# A nanobody against the 26S proteasome regulatory subunit 4 homolog

The target is a eukaryotic 26S proteasome regulatory subunit 4 homolog: MGIKPPKGVILYGAPGTGKTLLAKAVANQTSATFLRIVGSELIQKYLGDGPRLVRQLFQVAGENAPSIVFIDEIDAIGTKRYDSTSGGEREVQRTMLELLNQLDGFDDRGDVKVIMATNKIETLDPALIRPGRIDRKILFENPDQNTKRKIFTLHTSKMSLNDDVDLEEFISQKDDLSGADIKAICSEAGLLALRERRMRVQMADFRSARERVLRTKQESESEGLYL

The starting nanobody, numbered sequentially: QVQLVESGGGLVQPGGSLRLSCAASGSISSFFLIGWYRQAPGEQRESVASMFSSGNIYYADSVKGRFTISRDNAKNTVALQMNSLKPEDTAVYYCHALIFRGGDSYFYWGQGTQVTVSS

The two are predicted to dock like this:
């Protein structure tokens, strides 16, 4: 029975939900070389060179296997396009075709894994997400407790924390904090301590930061209408 | 931050030669890609020559056989030797690099150097 190994994984969902951080953590745990590129930057900065860059990226990933190629904002390359004759759109399509070619050609070596991420899964060309190219689609709406723990650890790693700080209080809460919200909470907590000229961040700083981030987030959404 | 600084541009007559140099503030031995782009007035920026960490070298068809890219790791420079220059080669030439550091990609561009080929 011909069960094909997975060729690629798509991580999709709201921005700031920890897709990149999870991929980096997996690479670190497996001692894999991690190569991240952003699709929108590739297209905007290297139009005309996209296919070559994709080819060389996968060649280098193979030479440094075990490796993970992480393509963020894959929708910049893989958005559904009808047959277009414009030069810019043709170059983006050629870049996508080269990516598909690499996905089709790399599965039997087993040492290169491809992870793609997008906030706009609904716009992707169905050719990219066909079985045999993308075997797994994973939704990231809210970080789970393990992911929250990793995100808090990441953004507090350079802080001096007081003994009363227990980040598990925030990790266990059933709220809809994104990874970006968690980063903002950690940064604001550090700023609160700095503003009071303290060398250590206290638990009260984190509680205050959380309340401010949540209030500011709601106020910003309302203020965006007032322009 | 890596900085790229181009030098060697100027005015030259058709058939002449110029050597462009790009000095990097960070090690060029870690570049995934380093190379040269150019942009003529009113046109899109185009790749001229690129050297990949794999050892592969790319030249645009319009410059193949006339231009040579090379690098000197000891001096931390990348050069573009341009021979048999034509008026069509008139452009601003940019050094550029792509680095992977800590797994992330970083893009660097120089400010450009003018090359003018005219009688």
């Amino acid at each position: 029975m011909g069960i094909k190994p997975p060729k690629g994984v798509i991580l999709y969902g709201a921005p700031g939900t920890g897709k990149t951080l999870l991929a980096k953590a997996v690479a670190n745990q497996t001692s894999a070389t991690f190569l991240r590129i952003v699709g929108s930057e590739l297209i905007q900065k290297y139009l005309g060179d996209g296919p070559r860059l994709v080819r060389q990226l996968f060649q280098v990933a193979g030479e440094n296997a075990p490796s993970i190629v992480f393509i963020d904002e894959i929708d910049a390359i893989g958005t559904k396009r009808y047959d277009s004759t414009s030069g810019g759109e043709r170059e983006v399509q050629r870049t996508m075709l080269e990516l598909l070619n690499q996905l089709d050609g790399f599965d039997d070596r087993g040492d290169v894994k491809v992870i793609m991420a997008t906030n706009k899964i609904e716009t992707l060309d169905p050719a990219l997400i066909r079985p045999g190219r993308i075997d797994r689609k994973i939704l990231f709406e809210n970080p789970d407790q393990n992911t929250k723990r990793k995100i808090f650890t990441l953004h507090t790693s350079k802080m001096s924390l007081n003994d009363d700080v227990d980040l598990e209080e925030f990790i266990s809460q059933k709220d809809d904090l994104s990874g970006a919200d968690i980063k903002a909470i950690c940064s604001e907590a550090g700023l609160l301590a700095l503003r009071e000229r303290r060398m250590r961040v206290q638990m009260a700083d984190f509680r205050s930061a959380r309340e401010r981030v949540l209030r500011t987030k709601q106020e910003s959404e309302s203020e965006g209408l007032y322009l | 931050q890596v900085q790229l600084v181009e030098s060697g541009g100027g005015l030259v007559q058709p058939g002449g030669s110029l050597r462009l140099s790009c000095a990097a503030s960070g090690s060029i031995s870690s570049f995934f890609l380093i190379g040269w782009y150019r942009q003529a007035p009113g046109e899109q920026r185009e790749s001229v020559a690129s050297m990949f960490s794999s050892g592969n070298i790319y030249y645009a068809d319009s410059v193949k056989g006339r231009f040579t890219i090379s690098r000197d790791n000891a001096k931390n420079t990348v050069a573009l030797q341009m021979n048999s220059l034509k008026p069509e080669d008139t452009a601003v030439y940019y050094c550029h690099a792509l680095i992977f550091r800590g797994g992330d990609s970083y893009f660097y561009w120089g400010q450009g150097t003018q090359v003018t080929v005219s009688s």

All structures and binding effects here come from predictions of the complex, not from measurements.

## The CDR3 loop

Q: The starting nanobody is our baseline. Does a variant with Phe107Pro and Tyr108Met in CDR3 at least match it?

A: No, it is predicted to fall far short. Phe107 rests against the target's Glu41, Lys45 and Tyr46, while Tyr108 has no lasting contact. The variant has no reliable binding pose, so its contacts cannot explain the loss.

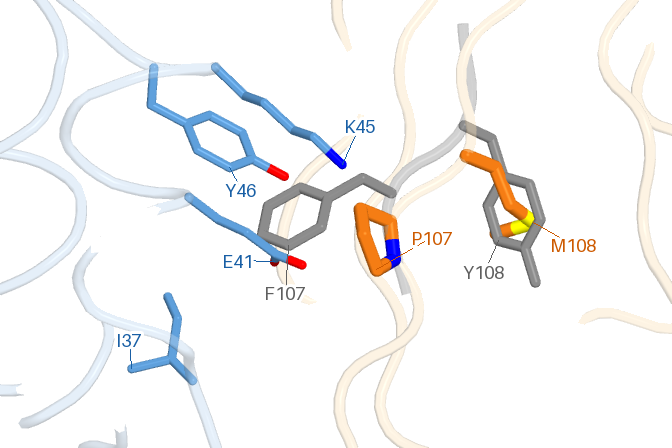
Phe107Pro and Tyr108Met near target Glu41, Lys45 and Tyr46, with old side chains gray, new ones orange and target residues blue. Dashes in these pictures mark polar contacts in a single prediction; the text counts only contacts that most of the models share.

Q: Do Leu98Gly and Gly102Asn in CDR3 leave binding unchanged?

A: No, predicted binding drops sharply. Leu98 only grazes target Tyr46, and Gly102 only brushes Lys24, yet the pose becomes uncertain. Moving a glycine changes where a backbone can bend, which may disturb the loop.

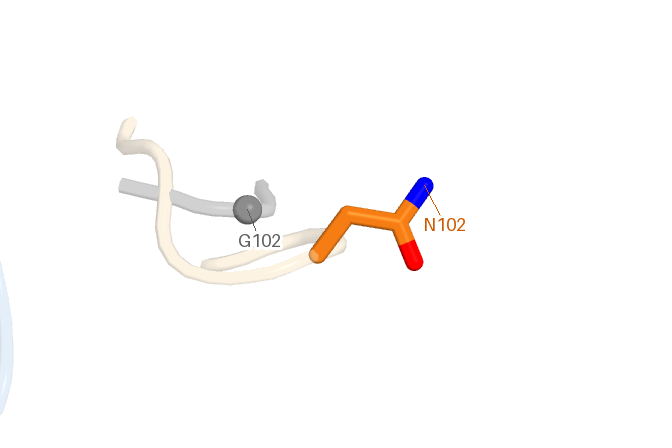
Gly102Asn, with no target residue near enough to draw.

Q: Do Ala97Thr and Phe100Ile, also in CDR3, weaken or strengthen the grip?

A: They weaken it greatly in the model, leaving no convincing pose. Ala97 hardly reaches target Tyr46, but Phe100 covers the hydrophobic Leu35 and Leu57. Isoleucine may be too short for that patch, or threonine may crowd its neighbors.

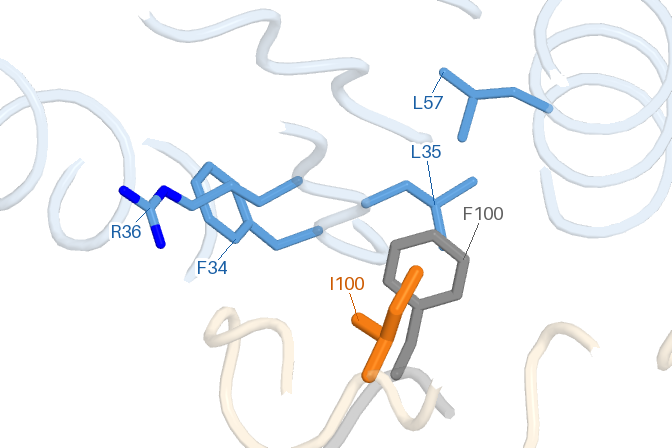
Phe100Ile beside target Phe34, Leu35, Arg36 and Leu57.

## Along the Gln56 helix

Q: What's the likely effect of Ser54Thr in CDR2 with Tyr108Met in CDR3?

A: Likely a gain in binding, and this becomes the baseline. Thr54 keeps serine's hydrogen bond to target Gln56 and, with its extra methyl group, also packs against Gln59. Met108, like the tyrosine, makes no steady contact. Elsewhere, binder Leu33, Leu98 and Phe107 now lean on Tyr46, Leu53 and Ile37, respectively. The interface looks snugger, though neither edit can take sole credit.

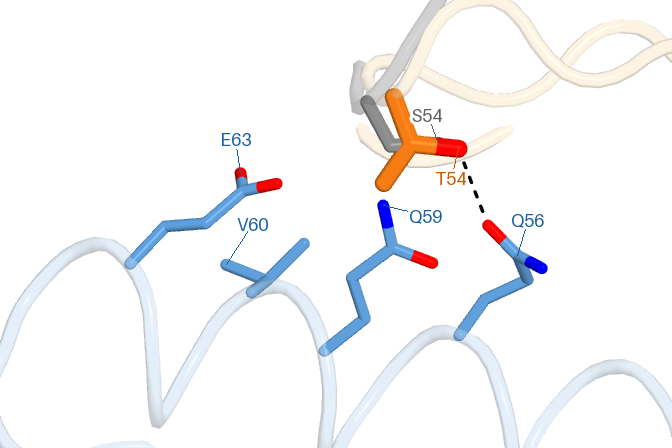
Ser54Thr beside target Gln56, Gln59, Val60 and Glu63.

Q: Does a variant with Phe32Val in CDR1 and Asp104Gln in CDR3 keep up with the new baseline?

A: No, it is expected to bind much worse. Phe32 spans Gln56, Leu57 and Val60 on the target helix, and Asp104 forms salt bridges with Lys24 and Arg36. Valine offers less surface and glutamine has no charge, so either could explain why no dependable pose remains.

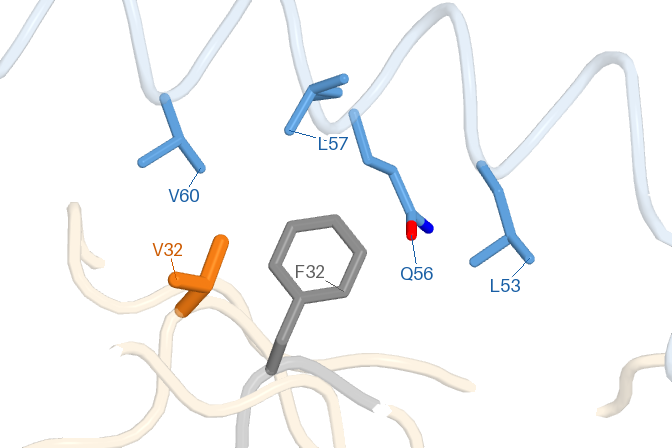
Phe32Val facing target Leu53, Gln56, Leu57 and Val60.

## Around Tyr46 and the CDR3 glycines

Q: Does binding stay the same with Leu33Lys in CDR1 and Gly103Tyr in CDR3?

A: No, computed binding falls steeply and the pose is unresolved. Leu33 lies against target Tyr46, while Gly103 makes a backbone-to-backbone hydrogen bond with Arg36 on a target strand. Lysine brings charge to a nonpolar contact, and a bulky tyrosine may obstruct the backbone pairing.

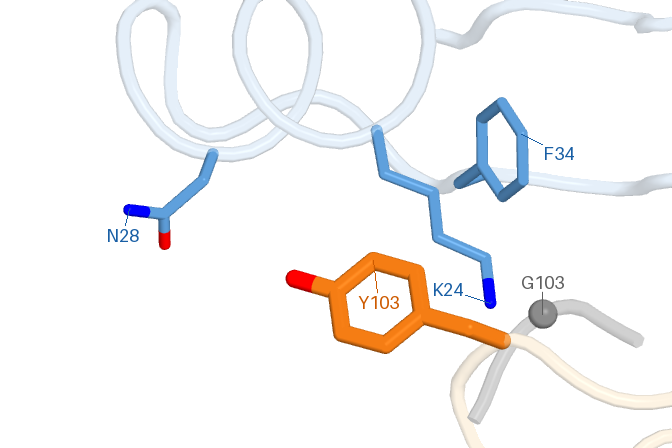
Gly103Tyr, laid onto the baseline pose, near target Lys24, Asn28 and Phe34.

Q: Would Gly102Arg and Phe107Tyr in CDR3 loosen or tighten the hold?

A: They are predicted to loosen it badly, with no clear pose. Gly102 skims target Lys24 and Phe34, and Phe107 nestles among Ile37, Glu41, Lys45 and Tyr46. Arginine might repel Lys24, or tyrosine's hydroxyl might lack room.

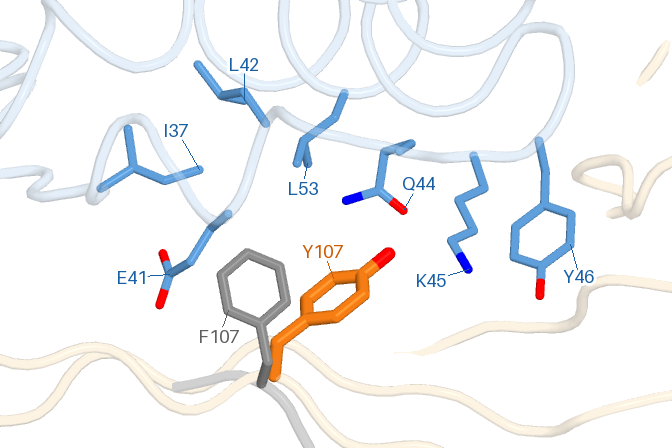
Phe107Tyr among target Ile37, Glu41, Lys45 and Tyr46.

Q: What should we expect from His96Val and Phe107Pro in CDR3?

A: Likely stronger binding, and both edits join the baseline. His96 packs against and hydrogen-bonds to target Tyr46, whereas Val96 has no steady contact. Pro107 still meets Glu41, Lys45 and Tyr46 but gives up Ile37. Binder Phe52 picks up packing on Leu53.

These contacts do not readily explain the gain. Pro107 and Met108 also appear in the first round, there without Thr54 and Val96, so context matters. Perhaps proline's rigidity suits the loop only with certain neighbors.

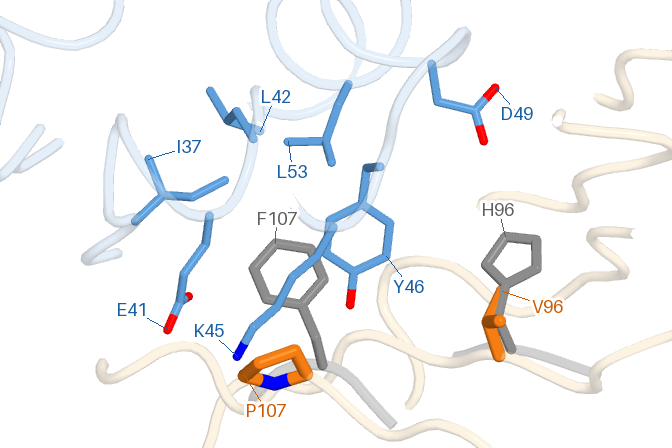
His96Val and Phe107Pro near target Ile37, Glu41, Lys45 and Tyr46.

## The helix face and the Arg36 strand

Q: Does a variant with Leu33Ile in CDR1 and Phe52Leu in CDR2 clear the bar set by this baseline?

A: No, the model puts it far below and finds no firm pose. Leu33 touches target Tyr46, and Phe52 lies across Arg52, Leu53 and Gln56. Both replacements are hydrophobic, which suggests shape matters too: isoleucine branches earlier, and leucine lacks a flat ring.

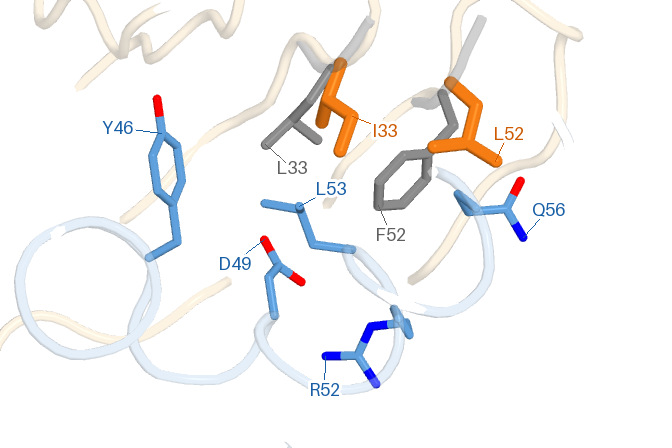
Leu33Ile and Phe52Leu, laid onto the baseline pose, near target Tyr46, Arg52, Leu53 and Gln56.

Q: Is binding unaffected by Asp104Gln and Ser105Thr in CDR3?

A: No, predicted binding plunges, and the placement is uncertain. Asp104 pairs with the target's positive Lys24 and Arg36, while Ser105 hydrogen-bonds to the Arg36 backbone and touches Ile37. Both variants carrying Gln104 fare poorly, hinting that the charge matters, though threonine could also crowd the strand.

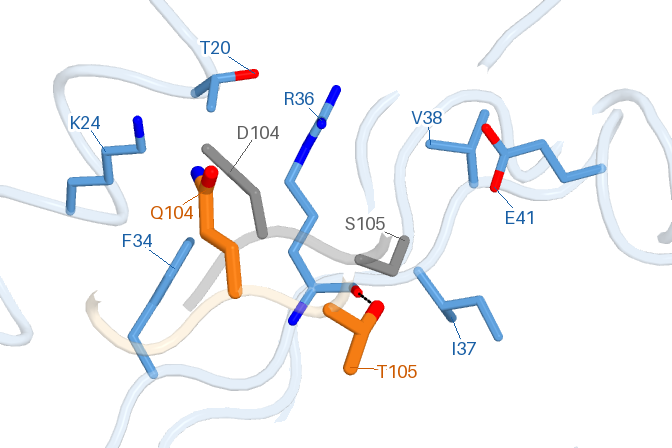
Asp104Gln and Ser105Thr beside target Lys24, Arg36 and Ile37.

Q: Do Phe52Tyr in CDR2 and Leu98Phe in CDR3 weaken or strengthen the grip?

A: They are computed to weaken it severely, without a credible pose. Phe52 and Leu98 both press on target Leu53, and Leu98 also meets Tyr46. Enlarging both may overfill the space around Leu53.

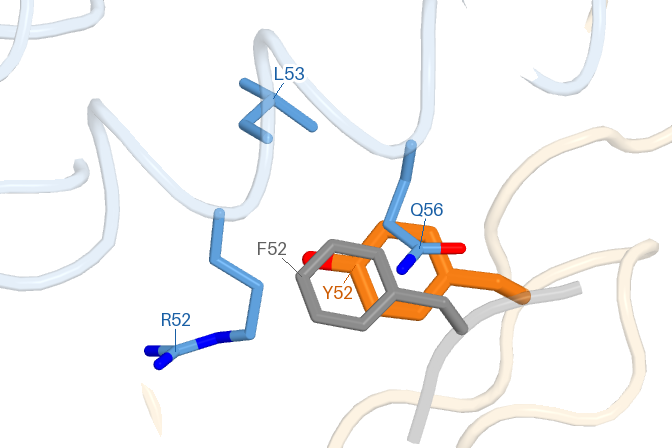
Phe52Tyr facing target Arg52, Leu53 and Gln56.

Q: What's the likely effect of Phe32Trp in CDR1 with Ser105Asp in CDR3?

A: Likely a large loss in binding, with no settled pose. Phe32 now covers target Leu53, Gln56, Leu57 and Val60, where tryptophan may be too big. Aspartate, meanwhile, cannot donate the side-chain hydrogen bond that Ser105 offers the Arg36 backbone.

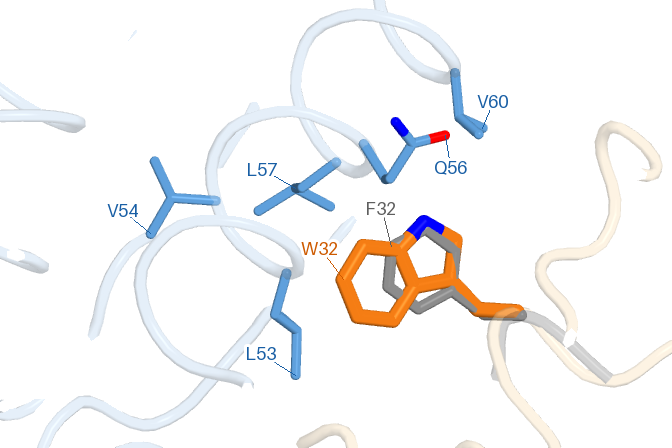
Phe32Trp, laid onto the baseline pose, against target Leu53, Gln56, Leu57 and Val60.

## CDR2 beside Arg52 and Gln56

Q: Is a variant with Thr54Ser and Tyr58Lys in CDR2 at least as good as the baseline?

A: No, it is predicted to be far worse, with no trustworthy pose. Thr54 contacts target Gln56 and Gln59, while Tyr58 packs against and hydrogen-bonds to Arg52. The starting nanobody docks with Ser54, so suspicion falls more on lysine, which would put a positive charge beside that arginine.

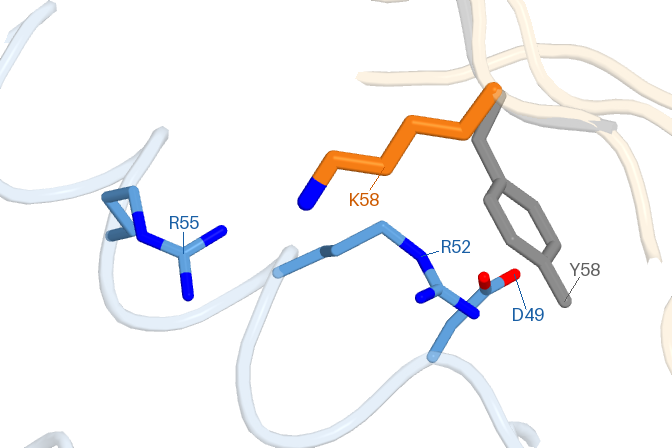
Tyr58Lys, laid onto the baseline pose, near target Asp49, Arg52 and Arg55.

Q: Do Thr54Gln in CDR2 and Gly103Ile in CDR3 leave binding where it is?

A: No, modelled binding goes down heavily, and the pose is in doubt. Glutamine may be too long to reproduce Thr54's hydrogen bond to target Gln56. Isoleucine, like tyrosine earlier, may hinder the backbone bond from position 103 to Arg36.

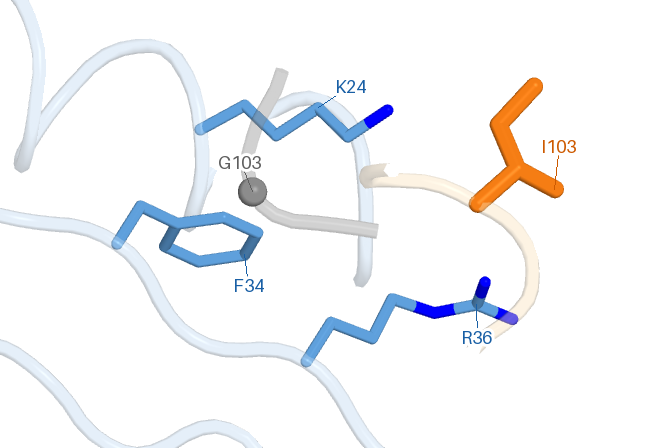
Gly103Ile, laid onto the baseline pose, near target Lys24, Phe34 and Arg36.

Q: Do Asn56Trp and Tyr58Thr in CDR2 loosen or tighten the hold?

A: They loosen it greatly in the prediction. Trp56 still packs against target Gln56, and Thr58 against Arg52, but the hydrogen bonds Asn56 and Tyr58 make to those residues are gone. Binder Tyr37 also stops packing on Asp49. Touching these polar residues is apparently not enough.

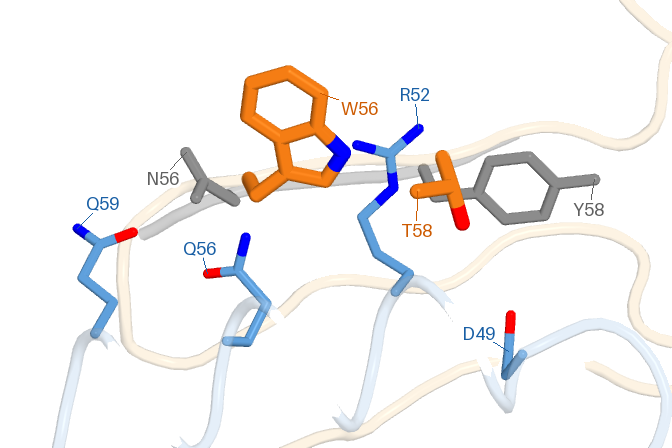
Asn56Trp and Tyr58Thr near target Asp49, Arg52, Gln56 and Gln59.

## The whole interface

The best design carries Ser54Thr, His96Val, Phe107Pro and Tyr108Met. It is predicted to bind far better than the start, with moderate confidence in the modelled interface.

Its sequence is: QVQLVESGGGLVQPGGSLRLSCAASGSISSFFLIGWYRQAPGEQRESVASMFSTGNIYYADSVKGRFTISRDNAKNTVALQMNSLKPEDTAVYYCVALIFRGGDSYPMWGQGTQVTVSS

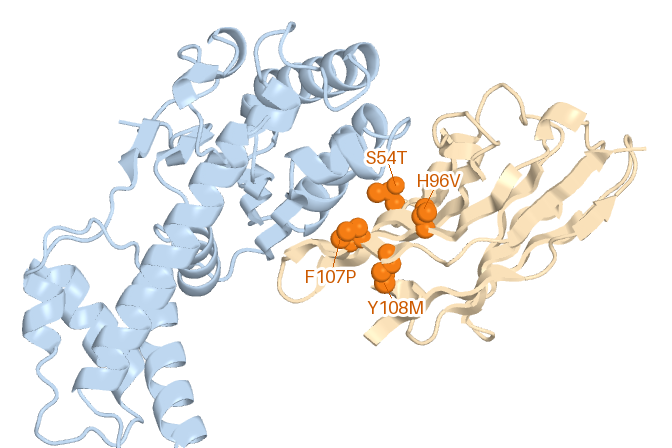
The final complex, with the target pale blue, the binder pale orange and the changed side chains as orange spheres.

Edits always come in pairs, so single-position preferences remain inferences. Along the target's Arg52 to Val60 helix, the predictions favor binder Phe32 and Phe52 for packing, Phe100 bridging Leu57 and Leu35, and hydrogen-bonding side chains at Thr54, Asn56 and Tyr58. At the Arg36 strand, they favor a small Gly103 and Ser105 for backbone pairing, with a negative Asp104 meeting Lys24 and Arg36. Target Tyr46 suits nonpolar partners, namely binder Leu33, Leu98 and, alongside Val96, Pro107. Target Asp49 takes hydrogen bonds from binder Tyr37, Ser47 and Ser50.

The predictions argue against resizing those phenylalanines, replacing the CDR3 glycines, neutralizing Asp104, placing positive charge near the target's basic residues, or giving up CDR2's hydrogen bonds.